# Fitting a minibinder to ClpS

How does a small protein hold a surface that is part greasy and part polar? This site on ClpS, the ATP-dependent Clp protease adapter protein from a Deltaproteobacteria bacterium, posed that problem. Its helices mixed leucine and methionine with glutamine, glutamate and histidine, groups that are costly to bury without a partner.

The target: MQMASGGKKDNNRRDGERKEGIGVLEREKVNTKRPKLYRVILHNDDYTTQEFVTHVLVLFFHKSPTEAAHLMLQAHMTGIATIGVYTKDIAESKVNKVMDYARENEHPLLLSMEPDE

The starting binder, 76 residues long: GLPPLTPAEEEILEAVMRAMHDIFVERYGLEPLSEEEIEELFQYMLRIMREARRRGRRMDYFDAFMAALREFRAAR

In silico complex, binder last:
């Protein structure tokens, strides 16, 4: 009873598919910078009506009537008020949209934005 | 005349009046009003704003508050 079973290990694996460079699979390095936030600033002026300011704060910034009243009065009394804090793209969009709306309604309302530091 | 105040505009007007009351109490020595008195003051302010709009005038909220407060105090 002779059994000869010689299995020489053979490389039976074909060349696999070549993968693209690991750039796609490489995890984006963790960016040590967090997204910057910007505060949107309401500026008082002698020509934009208090009614229009409160309307804008409710309509575009989703403030409650109470919040809008306090922001409007703060700007009236001290010259400025911070409306809110947003990412850069959102702050730019809101500032531009609101100032365009103000011009359409013949108000010289000024909003600005600056880094929230 | 200007269009009448809408209900939404009246809600905002009341919020402004209440904020001004708080500021006058804190900074200008106004004696705090009761809720009933605040509601009465609001009715003065609302009437003043409505009359101004009927005459085509857009009255500053601060001026309307001061006029309302003057009438409220004179009635006492």
């Amino acid at each position: 009873m002779q059994m000869a079973s010689g299995g020489k290990k053979d490389n039976n694996r074909r060349d696999g598919e070549r993968k693209e460079g690991i750039g796609v699979l490489e995890r984006e390095k963790v960016n040590t910078k967090r997204p910057k936030l910007y505060r949107v600033i309401l500026h008082n002026d002698d020509y934009t009506t208090q009614e229009f300011v409160t309307h804008v704060l409710v309509l575009f910034f989703h403030k409650s009537p109470t919040e809008a009243a306090h922001l409007m009065l703060q700007a009236h009394m001290t010259g400025i008020a911070t409306i809110g804090v947003y990412t850069k793209d959102i702050a730019e969009s809101k500032v531009n949209k609101v100032m365009d709306y103000a011009r359409e309604n013949e108000h010289p309302l000024l909003l600005s934005m600056e880094p929230d530091e | 005349g200007l269009p009448p105040l809408t209900p939404a505009e009246e809600e905002i007007l009341e919020a402004v009046m209440r904020a001004m009351h708080d500021i006058f109490v804190e900074r200008y020595g106004l004696e705090p009003l009761s809720e009933e008195e605040i509601e009465e003051l609001f009715q003065y302010m609302l009437r003043i704003m409505r009359e101004a709009r009927r005459r085509g005038r857009r009255m500053d909220y601060f001026d309307a508050f001061m006029a309302a407060l003057r009438e409220f105090r004179a009635a006492r």

Every structure and every shift in binding described here was computed, and none was checked by measurement.

At the start, the binder's first helix lay across target P65, A69, H70 and L73. The beginning of its third helix and the preceding loop met target Q50 and E51. Each round edited the best design so far, the baseline, and was compared with it.

## Round 1: R to S at position 53, Y to F at position 61

This pair underperformed the baseline in silico. Binder R53, in the second helix, had formed a salt bridge with target E51. Binder Y61, in the third, had hydrogen-bonded through its backbone to target Q50 and rested against Q50, E51 and M72. The edits removed a charge and a hydroxyl, but no reliable pose emerged to show which mattered.

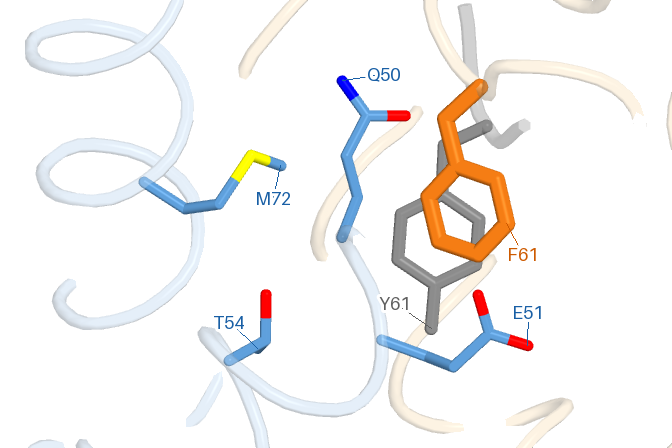
Y to F at position 61 near target Q50, E51, T54 and M72, with the old side chain gray, the new one orange and target residues blue. Dashes in these pictures mark polar contacts in a single prediction; the description keeps to bonds found in a majority of the models.

## Round 2: L to P at position 2, Y to V at position 61

These edits also underperformed, leaving the binder's placement uncertain. Binder L2, in the opening loop, had made no lasting target contact. That cast suspicion on valine, which is probably too short to replace the ring at 61.

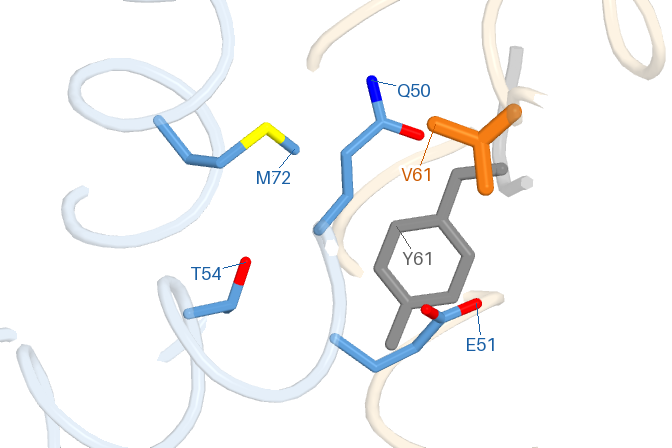
Y to V at position 61, beside target Q50, E51, T54 and M72.

## Round 3: M to A at position 17, R to K at position 27

The variant outperformed the starting design in silico and became the baseline. Neither first-helix position touched the target consistently before or after, and binder V16 lost contact with target M72. The contacts did not explain the gain.

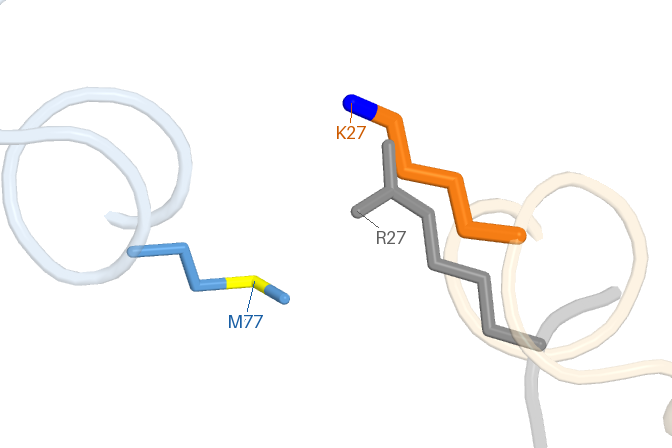
R to K at position 27, shown with target M77.

## Round 4: F to Y at position 62

Tyrosine outperformed phenylalanine and was kept. This third-helix residue retained its backbone hydrogen bond to target Q50 and its packing against H76, and now reached M77. A slightly longer ring with a polar tip plausibly suited that mixed edge of the site.

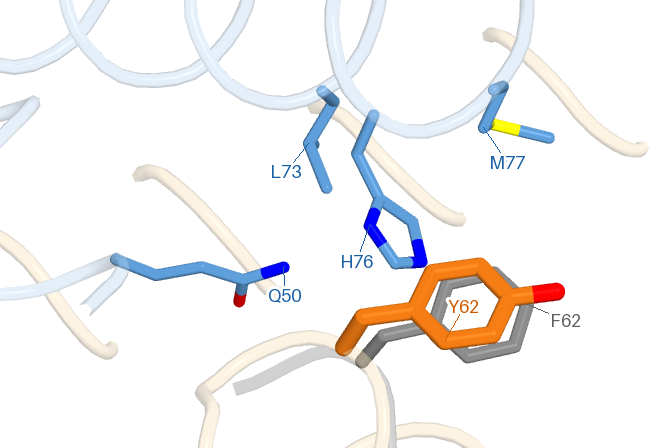
F to Y at position 62, among target Q50, L73, H76 and M77.

## Round 5: I to L at position 12, Y to E at position 61

Together, these underperformed by a wide margin. In the first helix, binder I12 had touched target T54 and P65, whereas leucine touched E51 and T54. Binder E61 kept the backbone bond to target Q50 but lost the ring's packing, and the binder R53 salt bridge disappeared. Bringing an acid near target E51 may have added repulsion.

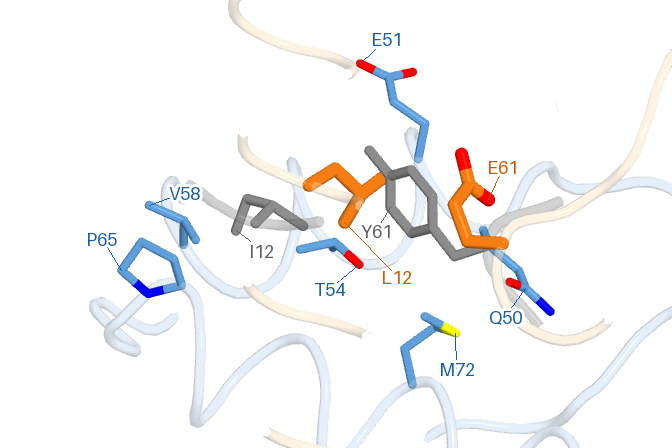
Y to E at position 61 and I to L at position 12, with target Q50, E51, T54, V58, P65 and M72.

## Round 6: A to M at position 15

On its own, methionine badly underperformed in silico. Binder A15, in the first helix, had sat against target P65, and the variant found no dependable pose. The likely reading was that the helix lay too close there to admit a long side chain.

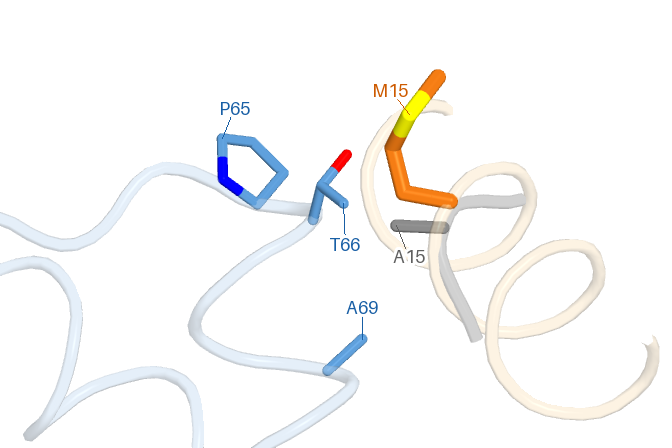
A to M at position 15, overlaid on the baseline's pose near target P65, T66 and A69.

## Round 7: A to T at position 19

Threonine outperformed alanine, giving a new baseline. Binder A19, one turn farther along that helix, had touched only target H70. Threonine hydrogen-bonded to H70 and also reached L73, though binder A15 and V16 lost contacts with target P65 and A69. The branched side chain seemed to fill room that alanine had left.

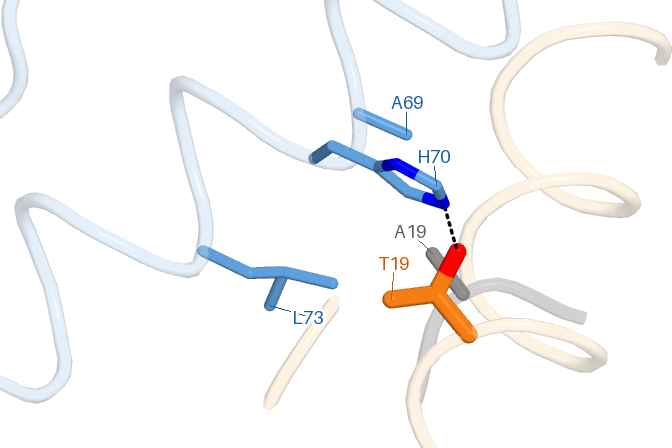
A to T at position 19, facing target A69, H70 and L73.

## Round 8: T to A at position 19, M to L at position 49

The combination underperformed heavily. Binder A19 touched target A69 and H70 but gave up the hydrogen bond and the contact with L73. Binder position 49, in the second helix, had no stable target contact either way, so the reversal at 19 looked the likelier cause.

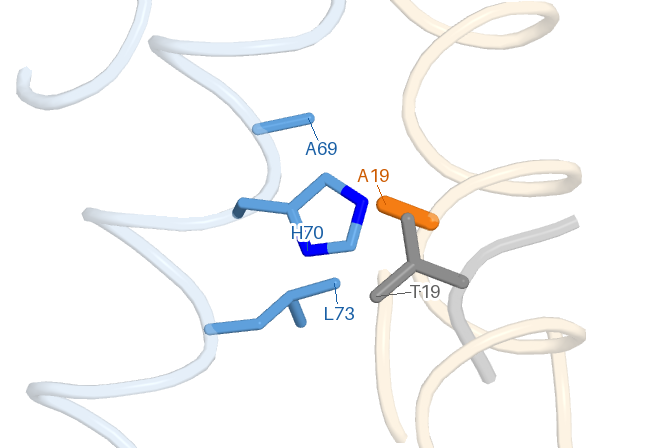
T to A at position 19, with target A69, H70 and L73.

## Round 9: L to F at position 5

This single edit sharply underperformed in silico. Binder L5, in the opening loop, had made no regular target contact, and phenylalanine only grazed target E51. Meanwhile, binder R58 lost its packing on E51 and binder D60 lost its hold on target Q50. The ring may have disturbed the loop carrying those two residues.

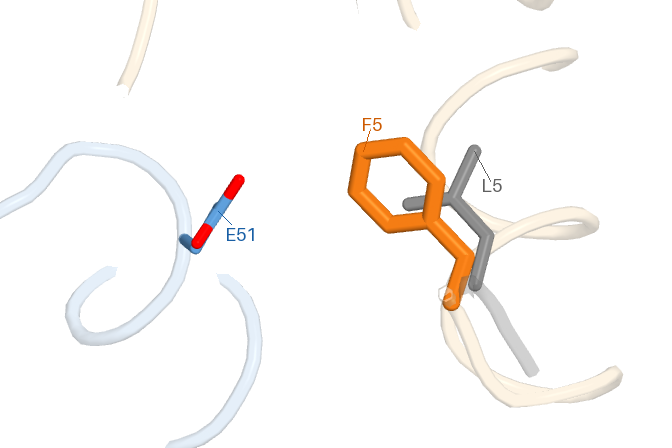
L to F at position 5, near target E51.

## Round 10: E to R at position 11, Y to E at position 62

Against the baseline, this variant underperformed. Binder position 11, in the first helix, still touched target P65. Binder E62 kept the backbone bond to target Q50 and exchanged packing on H76 for a hydrogen bond, while binder Y61 lost target M72. The new bond may have been a poor trade for a ring, though the charge reversal at 11 could also have contributed.

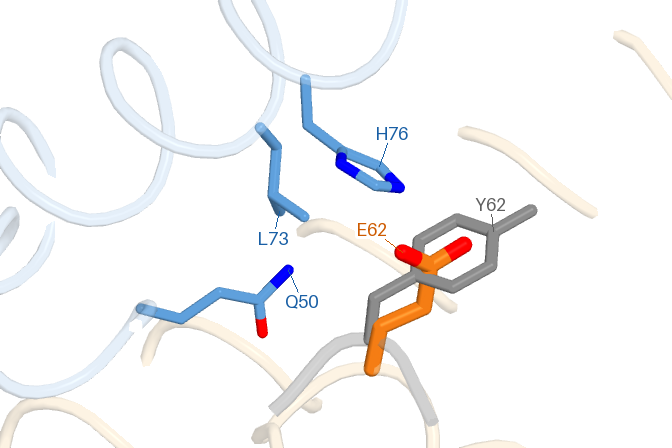
Y to E at position 62, with target Q50, L73 and H76.

## Round 11: M to L at position 49

Leucine roughly matched methionine in silico, and the baseline stood. Neither made sustained target contact, and the tie pointed to position 19 as the source of the loss in round 8. Binder T19 also lost its hydrogen bond to target H70 here, hinting that its shape mattered more than its hydroxyl.

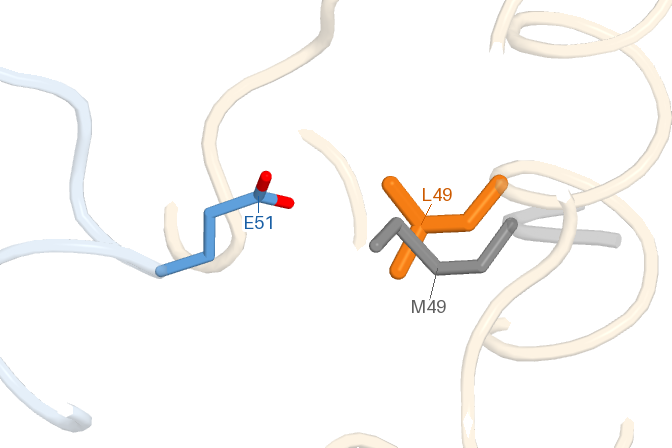
M to L at position 49, shown with target E51.

## Round 12: R to I at position 58, Y to L at position 61

These edits underperformed severely, with no credible pose. Binder R58, in the loop, had lain against target T49 and E51 and formed a salt bridge with the latter. Binder Y61 had covered target Q50, E51, T54 and M72. Losing either the charge or the flat ring could have been responsible.

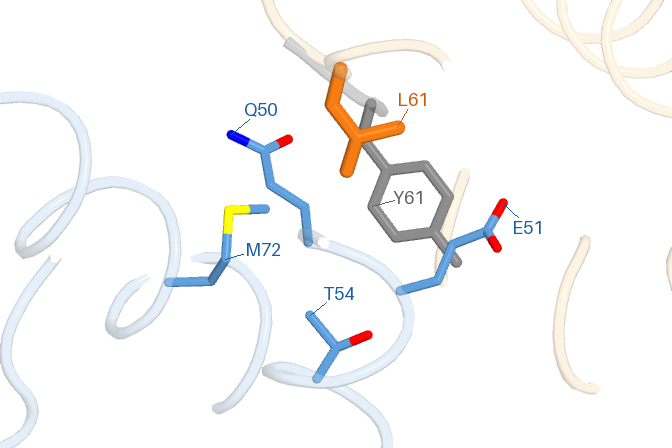
Y to L at position 61, overlaid on the baseline's pose with target Q50, E51, T54 and M72.

## Round 13: Y to K at position 61

Lysine underperformed tyrosine by a large margin, and the binder could not be placed reliably. A positive charge near target E51 might have seemed attractive. With no second edit to blame, however, the result suggested that a flexible, charged chain could not replace the ring's broad packing.

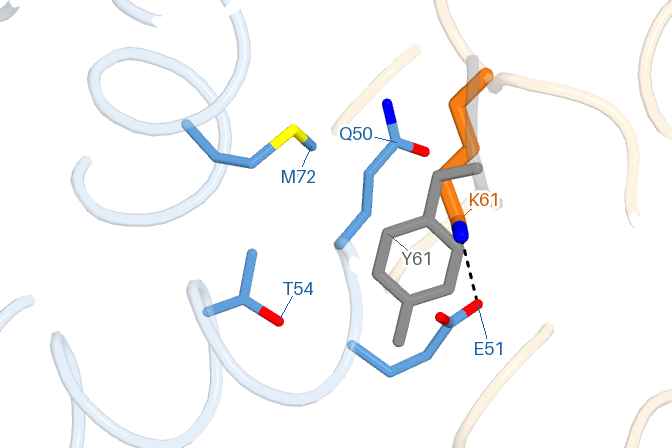
Y to K at position 61, beside target Q50, E51, T54 and M72.

## Round 14: I to E at position 12, D to S at position 60

Here the design greatly underperformed in silico and had no trustworthy pose. Binder I12 had rested on target T54 and P65, an unpromising place to bury a charge. Binder D60, in the loop, had touched target Q50 and hydrogen-bonded to its backbone. Either substitution might have done the damage.

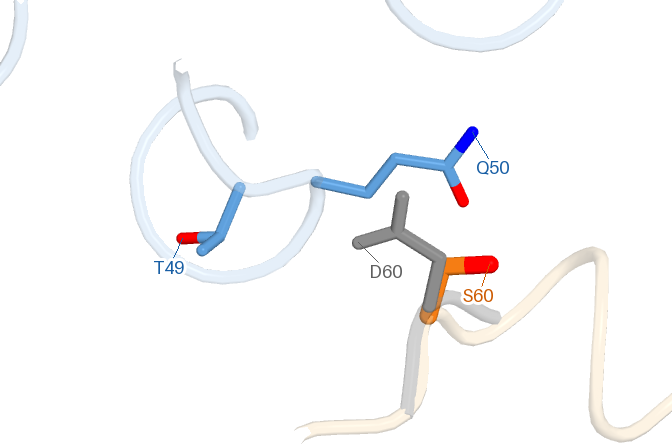
D to S at position 60, overlaid on the baseline's pose near target T49 and Q50.

## Round 15: T to I at position 19, R to H at position 53

The pair outperformed the baseline and replaced it. Binder I19 gave up the hydrogen bond but packed against target A69 as well as H70 and L73, and binder A15 now touched target T66. Binder H53 no longer held target E51, so that salt bridge was dispensable here. Fuller nonpolar packing at 19 was a plausible explanation, although neither edit was tested alone.

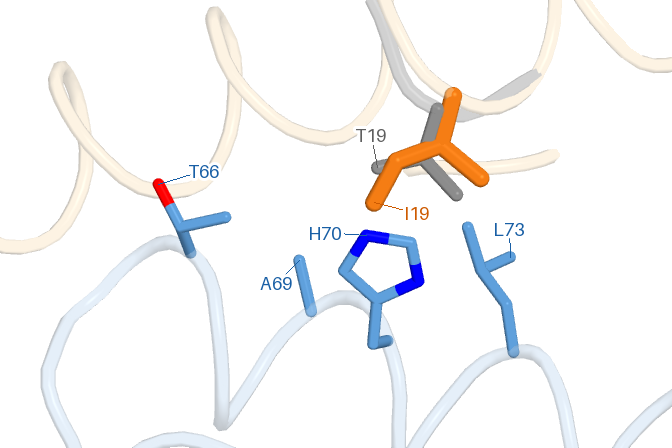
T to I at position 19, among target T66, A69, H70 and L73.

## Round 16: A to F at position 15, I to T at position 19

The result underperformed markedly, without a settled pose. Binder A15 had sat against target T66, and binder I19 against A69, H70 and L73. Since threonine had served in earlier baselines, crowding by phenylalanine seemed the larger problem.

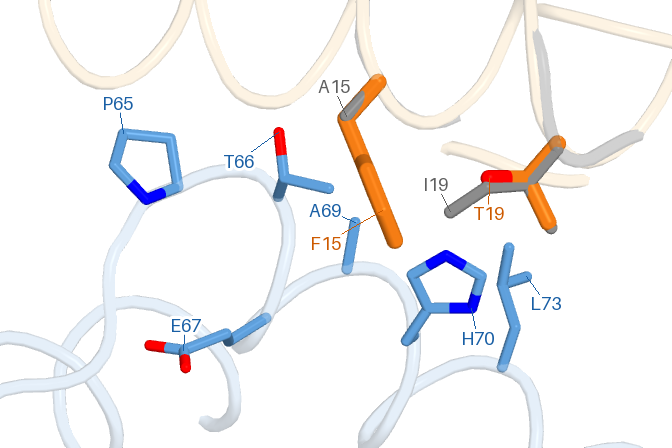
I to T at position 19 and A to F at position 15, overlaid on the baseline's pose with target P65, T66, E67, A69, H70 and L73.

## Round 17: E to K at position 11, D to S at position 60

In silico, these edits substantially underperformed. Binder K11 still touched target P65. Binder S60 stayed against target Q50 but lost the hydrogen bond to its backbone. That loss offered an explanation, though the charge reversal could not be excluded.

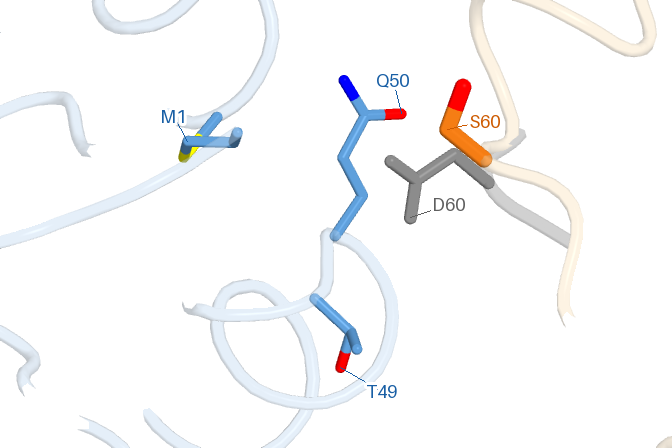
D to S at position 60, with target M1, T49 and Q50.

## Round 18: A to M at position 15, D to H at position 60

This variant underperformed steeply, and its pose was unresolved. Methionine replaced the small binder residue facing target T66, and histidine replaced the acid bonded to target Q50. The first edit had been very costly alone, so little could be concluded about the second.

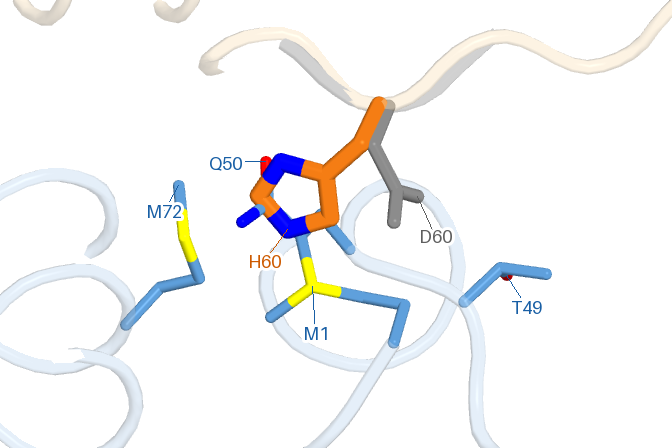
D to H at position 60, overlaid on the baseline's pose near target M1, T49, Q50 and M72.

## Round 19: I to A at position 12

Alanine underperformed isoleucine by a long way. It still touched target P65 but no longer reached T54, and binder Y61 and Y62 lost packing on target Q50 and H76, respectively. Isoleucine's bulk probably helped seat both binding helices.

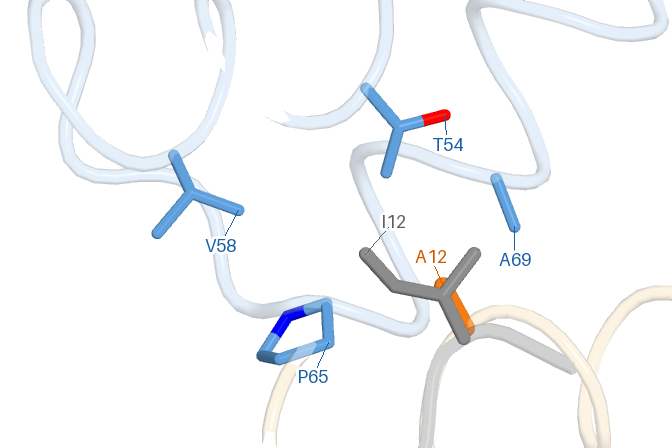
I to A at position 12, with target T54, V58, P65 and A69.

## The resulting design

The best design overall came from round 15: GLPPLTPAEEEILEAVARIMHDIFVEKYGLEPLSEEEIEELFQYMLRIMREAHRRGRRMDYYDAFMAALREFRAAR

It carried M to A at position 17, A to I at position 19, R to K at position 27, R to H at position 53 and F to Y at position 62. It far outperformed the starting design in silico, with a confidently predicted interface.

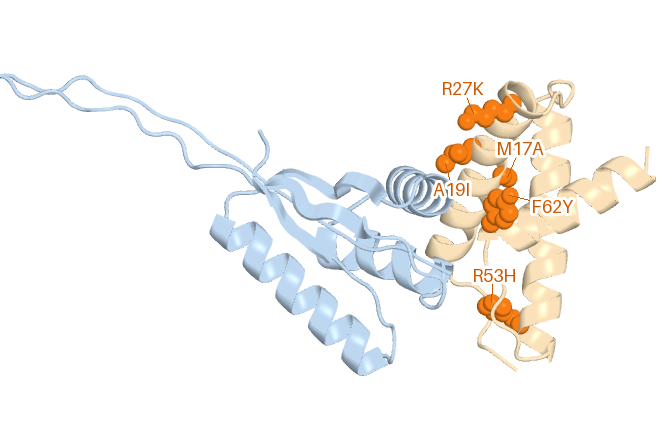
The whole final complex, with the target pale blue, the binder pale orange and side chains that differ from the start as orange spheres.

## What this target wanted

Along the binder's first helix, the predictions favored a close fit of sizes: isoleucine at 12 against target T54 and P65, a small alanine at 15 by T66, and a branched residue at 19 over H70 and L73, with isoleucine in the best design. Binder V16, M20 and I23 extended this nonpolar face across target L73 and M77.

Around target Q50, they favored tyrosines at binder positions 61 and 62, with backbones bonded to Q50 and side chains against M72 and H76, respectively. Keeping binder D60 for the Q50 backbone, R58 beside target E51 and E11 by target P65 also looked prudent, though those residues were changed only in pairs.

The edits to avoid, by these predictions, were adding bulk at binder position 15, placing a ring at 5, shrinking 12 or 19 to alanine, and replacing the tyrosine at 61, even with a charge that complemented the target.